# Nanobody designs against a bacterial probable nicotinate-nucleotide adenylyltransferase

Target sequence: MDNKKKERAGLFGGTFDPVHLGHLRAAEEIREQLSLDMVYFIPAAIPPHKNTTHTTPSGQRLDMLRLAVAENPRFDICDYELGKSTLSYTVETLRHLNELNPDSDYYFIVGNELFGEIETWKEYRGLFRLANFAVITRPGYSDANEAKLPLALENDFSYYKEKDDVRFYIDKNSKLIAFSKIRGLEISSTEIRRYVKSGRSIKYLVPASVEEYILSNNIYKTEEYL

Starting nanobody, numbered sequentially like the target: QVQLQESGGGLVQPGGSLTLSCAASGYTSSIVVDGWFRQAPGKENEGVAAIDVEDGSTTYADSVKGRFTISRDNAKDTVYLRMNSLKPEDTAIYYCASEVEIFGGLDTEWYWGQGTQVTVSS

Predicted starting complex, target first:
Amino acid sequence: MDNKKKERAGLFGGTFDPVHLGHLRAAEEIREQLSLDMVYFIPAAIPPHKNTTHTTPSGQRLDMLRLAVAENPRFDICDYELGKSTLSYTVETLRHLNELNPDSDYYFIVGNELFGEIETWKEYRGLFRLANFAVITRPGYSDANEAKLPLALENDFSYYKEKDDVRFYIDKNSKLIAFSKIRGLEISSTEIRRYVKSGRSIKYLVPASVEEYILSNNIYKTEEYL
Amino acid sequence: QVQLQESGGGLVQPGGSLTLSCAASGYTSSIVVDGWFRQAPGKENEGVAAIDVEDGSTTYADSVKGRFTISRDNAKDTVYLRMNSLKPEDTAIYYCASEVEIFGGLDTEWYWGQGTQVTVSS
């Protein structure tokens, strides 16, 4: 008897330049809060460097991401956006993933500040036929923009329930918007890049394997934006 | 999201000067870096110059050092690229791009303009 269980999967998009413990903690907290089976990290494409004698920034970001997720069997990578010749819209990525894995139940992970602008996203109403949404809020970071259902969605979603630190809204197709309050860690990719440039330690801000990769490849030492 | 619009491109003779500008609109308070990139015919996109919004530090590609200057008007959310001593090799489509904080600063995302053509020929 074929008893395939529908995979419940988080989709965590970002630049990951570099990936760090803040990303990993946020992903793990969301995975637990929403009882997800997996979280897939989706590194964004960025323009290639001119210099063909160096590894591309996408290749280095992907290497670091692989090192970071290697010790968690519930984390994996979706490199779809890196394989494209153009930058990706979220609707295109979600459409692709649903075609590839039609039995998966996706939770697209997004920051509260960007979710507030959801109506500016390409085909934004169609996004909710493709995935649930997990909207991250952190204490002290969303006070000015209190986490709430955007006006553009108020006729499509209604309050469903609240459990622990998650407030759920639901639509007529049983798709969810989960406002997930997480603790997380106060770490940023920008700060890590600045620390490396200035010779400051990044130990315990990234996994040890990522730290070793950064140092051994002299990443972020000079002209990190070019 | 952030929207970027380049302007100031055009045709210029070798040795001439040109200033590009890029106006940002939308969620601009979270911009941490502005940069200029270019793509010459038949070549890959390359970084030209970048400026850190917080401390004003700048970075330049070796091929443009001493000739190009990036600057930013924080009040207008506008970044400039002043290009002096232009060479035929500088012919390209120039794109501005902004690195913007997401997830409350946990990560960043890059936004791009549509590009402006610079042609250096006699």
């Amino acid at each position: 008897m074929d008893n395939k269980k529908k995979e419940r999967a988080g989709l965590f998009g970002g630049t990951f330049d570099p990936v760090h413990l803040g990303h990993l903690r946020a992903a793990e907290e969301i995975r637990e809060q929403l009882s997800l089976d997996m979280v897939y990290f989706i590194p964004a494409a960025i323009p290639p460097h001119k210099n063909t004698t160096h590894t591309t920034p996408s290749g280095q970001r992907l290497d670091m991401l692989r090192l970071a997720v290697a010790e968690n069997p519930r984390f994996d990578i979706c490199d779809y956006e890196l394989g494209k010749s153009t930058l990706s819209y979220t609707v295109e990525t979600l459409r692709h993933l649903n075609e590839l894995n039609p039995d998966s139940d996706y939770y697209f992970i997004v920051g509260n500040e960007l979710f507030g602008e959801i109506e500016t996203w390409k085909e934004y109403r169609g996004l909710f036929r493709l995935a649930n949404f997990a909207v991250i809020t952190r204490p002290g970071y969303s006070d000015a923009n209190e986490a709430k259902l955007p006006l553009a969605l108020e006729n499509d979603f209604s309050y469903y329930k609240e459990k622990d630190d998650v407030r759920f809204y639901i639509d007529k197709n049983s798709k969810l918007i989960a406002f997930s309050k997480i603790r997380g860690l106060e770490i940023s990719s920008t700060e890590i890049r600045r620390y490396v440039k200035s010779g400051r330690s990044i130990k315990y801000l990234v996994p040890a394997s990522v730290e070793e990769y950064i140092l051994s490849n002299n990443i972020y030492k000079t002209e990190e934006y070019l | 999201q952030v929207q970027l619009q380049e302007s100031g491109g055009g045709l210029v003779q070798p040795g001439g000067s040109l200033t590009l500008s890029c106006a940002a609109s939308g969620y601009t308070s979270s911009i941490v870096v502005d940069g200029w990139f270019r793509q010459a015919p038949g070549k890959e996109n390359e970084g030209v110059a970048a400026i850190d919004v917080e401390d004003g530090s700048t970075t330049y590609a070796d091929s443009v050092k001493g000739r190009f200057t990036i600057s930013r008007d924080n009040a207008k959310d506008t970044v400039y690229l002043r290009m002096n001593s232009l060479k035929p090799e500088d012919t390209a489509i120039y794109y501005c791009a902004s690195e913007v904080e997401i997830f409350g600063g946990l990560d960043t995302e890059w936004y791009w303009g549509q590009g402006t053509q610079v042609t250096v020929s006699s």

All structures and binding changes here come from a prediction model's assessment of the interface, not from experiments.

## Position 107 and the CDR1 and CDR2 contacts

Design 1, Y27F+D107Y, ranks lower than the starting nanobody, which remains the current lead. In CDR1, Phe27 packs on target Glu113 as tyrosine did. In CDR3, Asp107 hydrogen-bonds to target His23 and the backbone of Thr15 and Phe16, a site suited to a small carboxylate. Tyr107 instead reaches target Phe12, Ile109 to Gly111 and Leu114. The pose shifts and binder Phe103 loses target Phe12 and Ile109, suggesting that the two rings compete for space.

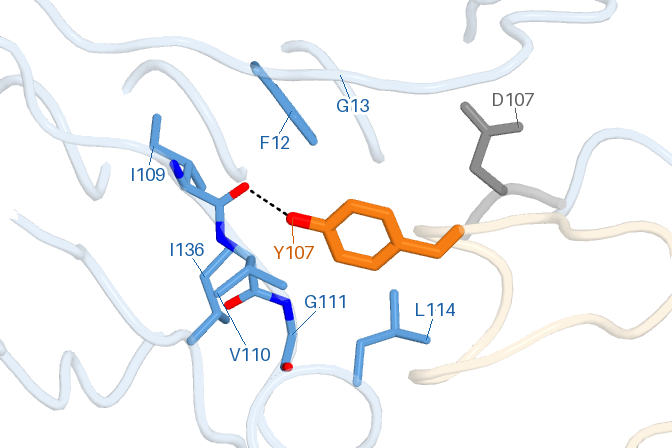
D107Y (old side chain gray, new orange) with target Phe12, Val110, Gly111 and Leu114 in blue. Each close-up shows one of several predicted models, with close polar atoms joined by dashes; only those that persist from model to model count as bonds in the text.

Design 2, T59H+D107Y, is a much poorer predicted binder. The edits replace Asp107 and CDR2's Thr59, which packs on target Glu223 and Leu226. No reliable pose emerges, so the new contacts cannot be judged.

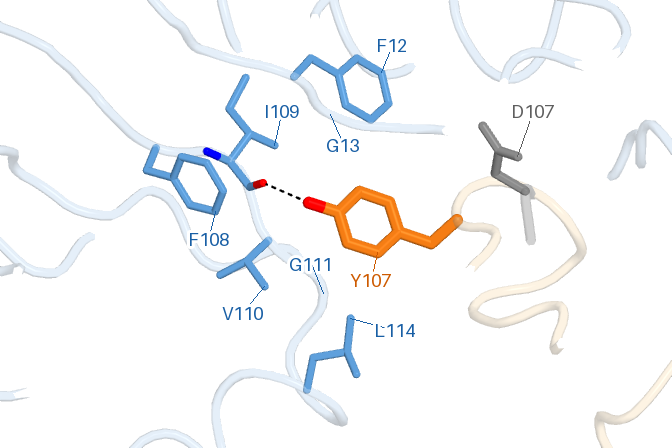
D107Y with target Phe12, Ile109, Val110 and Leu114.

For design 3, E54I+D107V, the predicted effect is strongly negative. The placement is uncertain, but neither hydrophobic side chain could reproduce Glu54's salt bridge to target Arg194 or Asp107's hydrogen bonds.

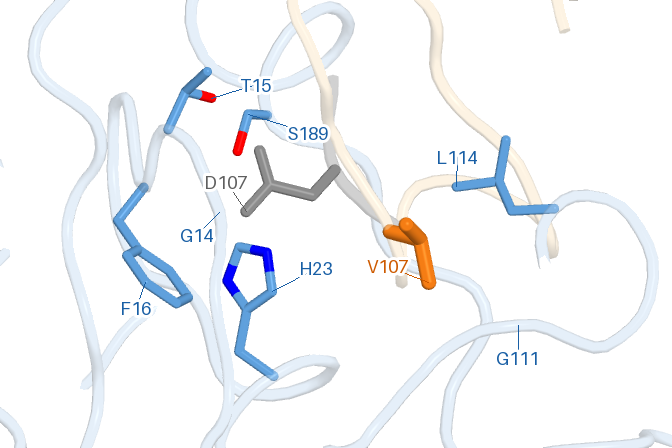
D107V with target Thr15, Phe16 and His23.

Design 4, Y27H+L106R, ranks far lower, again without a dependable pose. Binder Leu106 normally rests on target His20, Gly22 and His23, a patch that may not accept a long, charged arginine. The loss of Tyr27 could also contribute.

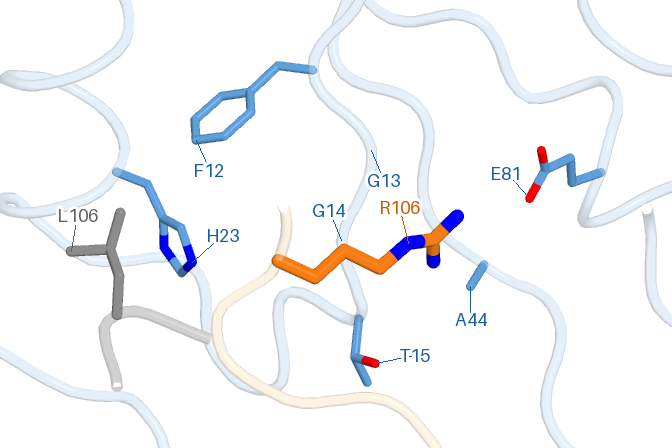
L106R laid onto the earlier design's pose, with target Gly14, Thr15 and His23.

Design 5, Y27W+A50P, is inferior by the score. Trp27 gives up the packing on target Glu113 and only grazes Glu117, while CDR2's Pro50 loses alanine's contact with target Tyr225. The binder moves, breaking its Asp52 salt bridge to target Arg194. Either the larger ring or the rigid proline could be responsible.

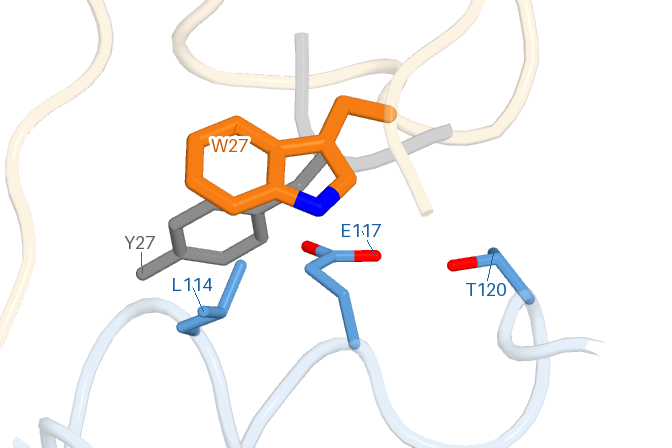
Y27W with target Leu114, Glu117 and Thr120, the old binder laid onto the new pose.

Design 6, V33L+D107H, is predicted to diminish binding. CDR1's residue 33 trades target Tyr225 for Leu226, and His107 exchanges aspartate's hydrogen bonds for packing on target Leu114. In the shifted pose, binder Phe103 loses target Phe12, Ile109 and Val110, and binder Asp62 approaches the like-charged target Glu224.

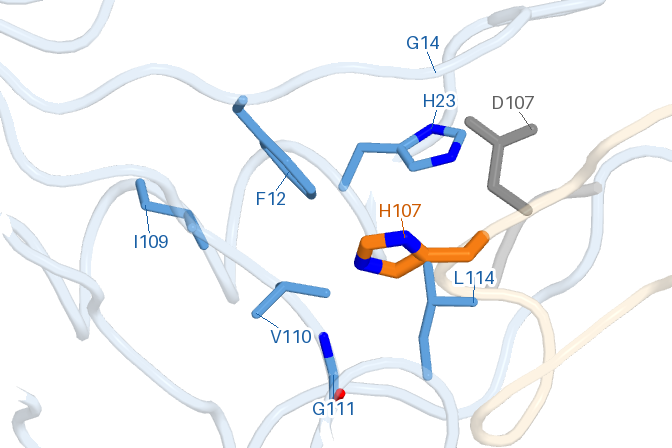
D107H with target Phe12, His23 and Leu114.

Design 7, D52N+D107H, is far inferior by the score. Its pose is too uncertain to read, but the edits remove the charges that engage target Arg194 and the Thr15 loop. Every design replacing Asp107 has ranked lower, which points to its importance, although each carries a second edit.

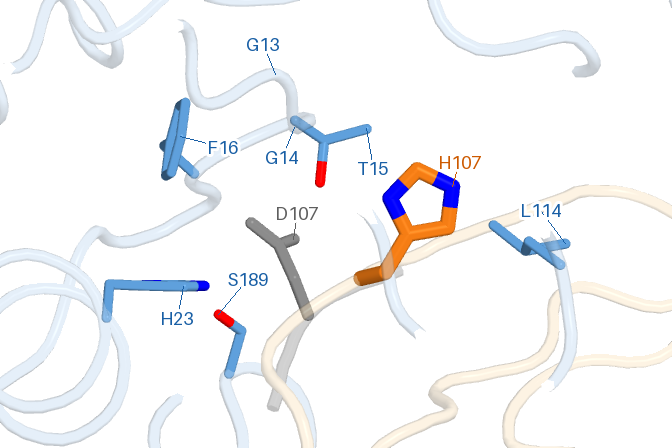
D107H with target Thr15, Phe16 and His23.

## The tip of CDR3 and surrounding residues

Design 8, S57T+L106M, ranks higher and becomes the current lead. CDR2's Ser57 only brushed target Lys197, and Thr57 has no lasting contact. Met106 retains leucine's backbone hydrogen bond to target His20 and its packing on Gly22 and His23. It trades packing on target His20 for Ala26 and adds a backbone-to-backbone bond with Ser189. A flexible, uncharged chain may fit this helix face better, though the edits are not tested separately.

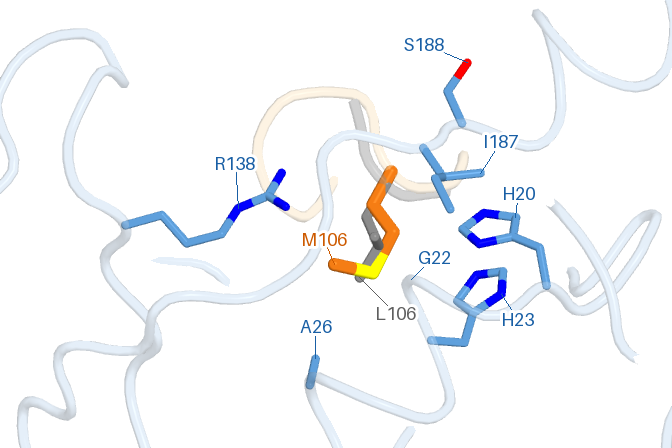
L106M with target His20, Gly22, His23 and Ala26.

Design 9, Y27A+Y111F, ranks about level with the current lead and is not kept. Binder Tyr27 now packs on target Glu113, Leu114 and Glu117, whereas Ala27 just skims Glu117. CDR3's residue 111 lightly touches target Leu114 with either ring. Tyr27's packing therefore seems dispensable, unless Phe111 compensates.

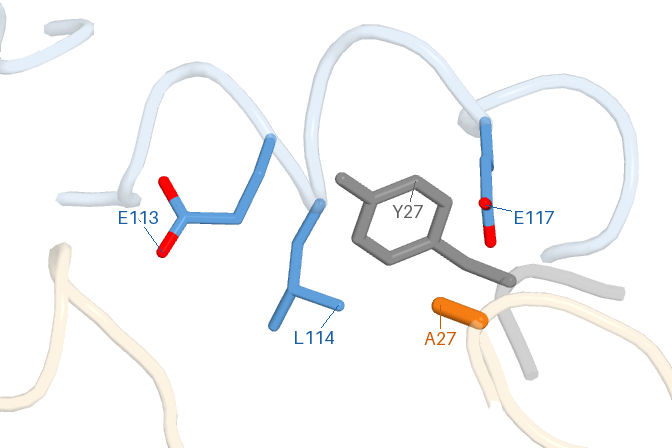
Y27A with target Glu113, Leu114 and Glu117.

Design 10, V33E+G104Y, is predicted to boost binding and takes over as the current lead. Glu33 abandons valine's contact with target Tyr225. Gly104 offered only backbone hydrogen bonds, to target Glu113 and Tyr141. Tyr104 keeps the first, packs on target Glu113, Ile136, Arg138 and Tyr141, and hydrogen-bonds to Asp143 and the Ile136 backbone. A ring with a polar tip suits this mixed surface and plausibly outweighs the loss of binder Glu99's salt bridge to target Arg193.

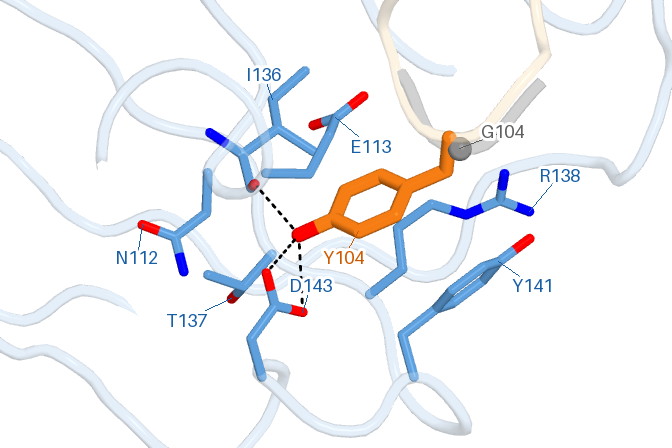
G104Y with target Glu113, Ile136, Arg138, Tyr141 and Asp143.

For design 11, E54D+G105R, the predicted effect is sharply negative. Binder residue 54 has no stable contact before or after. Gly105 lies just against target Ser188, and Arg105 bonds to that serine through its backbone. However, the pose shifts, pulling binder Tyr104 off target Glu113 and framework Phe37 and Asn45 off target Pro47 and Pro48. The loop may have no room for a side chain at 105.

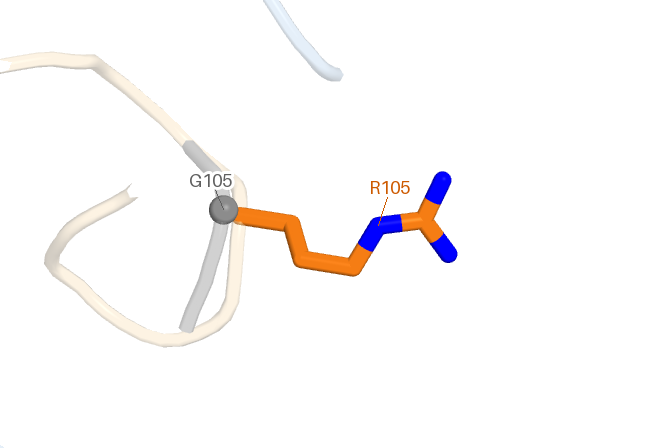
G105R, with no target residue close enough to be drawn.

Design 12, I102P+F103W, ranks much lower. Binder Ile102 packs on target Leu114, and Phe103 fills a pocket formed by target Phe12, Ile109, Val110, Gly111 and Ile136. In the altered pose, Pro102 makes a backbone bond to target Arg138, while Trp103 lies on Ile136, Arg138, Pro139 and Ile182. Tryptophan may be too large for the pocket, or proline may bend the loop away. Restored salt bridges from binder Asp52 and Glu54 to target Arg194 do not rescue the design.

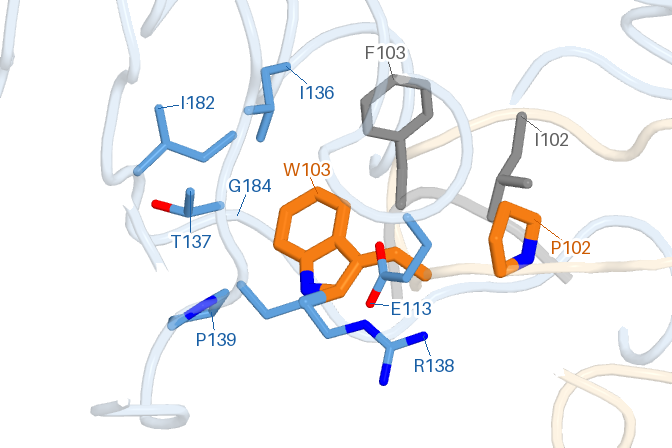
I102P+F103W with target Ile136, Arg138, Pro139 and Ile182, the old binder laid onto the new pose.

Design 13, T59N+G105A, is a far poorer predicted binder. Neither Thr59 nor Asn59 holds a target contact, and Ala105 only grazes target Ile187 to Ser189. Yet the binder shifts, losing its Tyr104 bond to target Asp143 and the packing of Phe37 and Trp110 on target Pro47 and Ile46. Even a methyl group at 105 may be too much, or the turn may need glycine's backbone freedom.

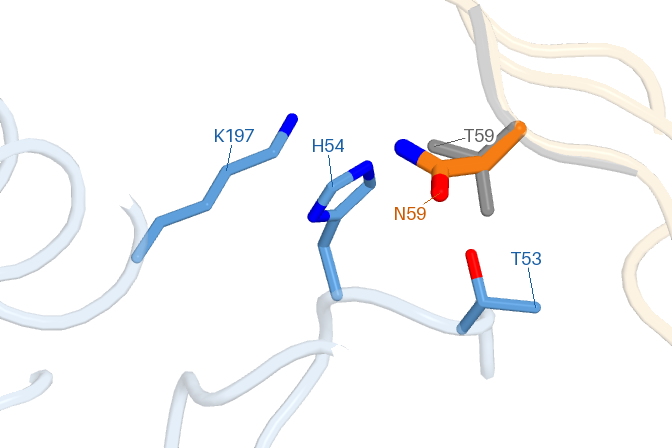
T59N with target Thr53, His54 and Lys197, the old binder laid onto the new pose.

## The two strands of CDR3

Design 14, E54D+Y111W, is superior by the score and becomes the current lead. Binder residue 54 still has no steady partner. Tyr111 packed on target Leu87, and the broader Trp111 covers both Leu87 and Tyr89, the likely source of the gain. E54D's presence here also suggests that G105R was the problem in design 11.

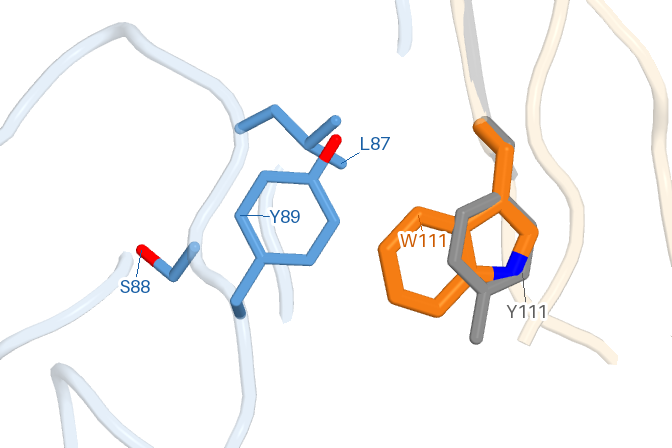
Y111W with target Leu87, Ser88 and Tyr89.

Design 15, I102V+G105R, is predicted to diminish binding greatly. Val102 preserves isoleucine's packing on target Leu114, but Arg105 loses the backbone bond that Gly105 now makes to target Ser188. The pose moves, and binder Gln1 releases target Thr120 and Lys122. This again implicates the loss of glycine.

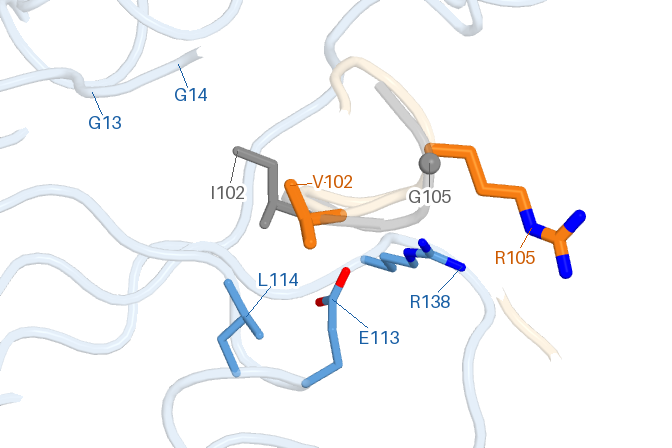
I102V+G105R with target Gly14, Glu113, Leu114 and Arg138.

## The whole interface

Design 14 is the best overall, carrying V33E+E54D+S57T+G104Y+L106M+Y111W. It ranks far above the start, and its interface is predicted with confidence.

Final sequence: QVQLQESGGGLVQPGGSLTLSCAASGYTSSIVEDGWFRQAPGKENEGVAAIDVDDGTTTYADSVKGRFTISRDNAKDTVYLRMNSLKPEDTAIYYCASEVEIFYGMDTEWWWGQGTQVTVSS

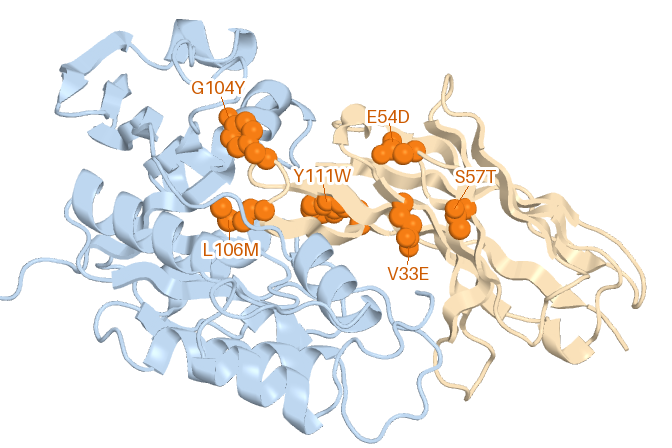
The final complex, with the target pale blue, the binder pale orange and side chains that differ from the start as orange spheres.

## What this target wants

The predictions favor an interface carried by CDR3. Binder position 103 suits a phenylalanine in the pocket by target Phe12 and Ile109, and 102 an aliphatic side chain on target Leu114. Tyrosine at 104 lies against target Glu113, Arg138 and Tyr141. Glycine is favored at 105, methionine at 106 beside target His20 and His23, and aspartate at 107 for hydrogen bonds to target Thr15, Phe16 and His23.

Aromatic residues are favored around the loop's base: binder Trp111 covers target Leu87 and Tyr89, while Phe37, Trp110 and Trp112 pack along target Ala45 to Pro48. Salt bridges to target Arg193 and Arg194 and contacts with the target's C-terminal tail appear optional.

Although all edits came in pairs, the predictions argue against any side chain at 105, rings or valine at 107, arginine at 106, and proline at 102 combined with tryptophan at 103.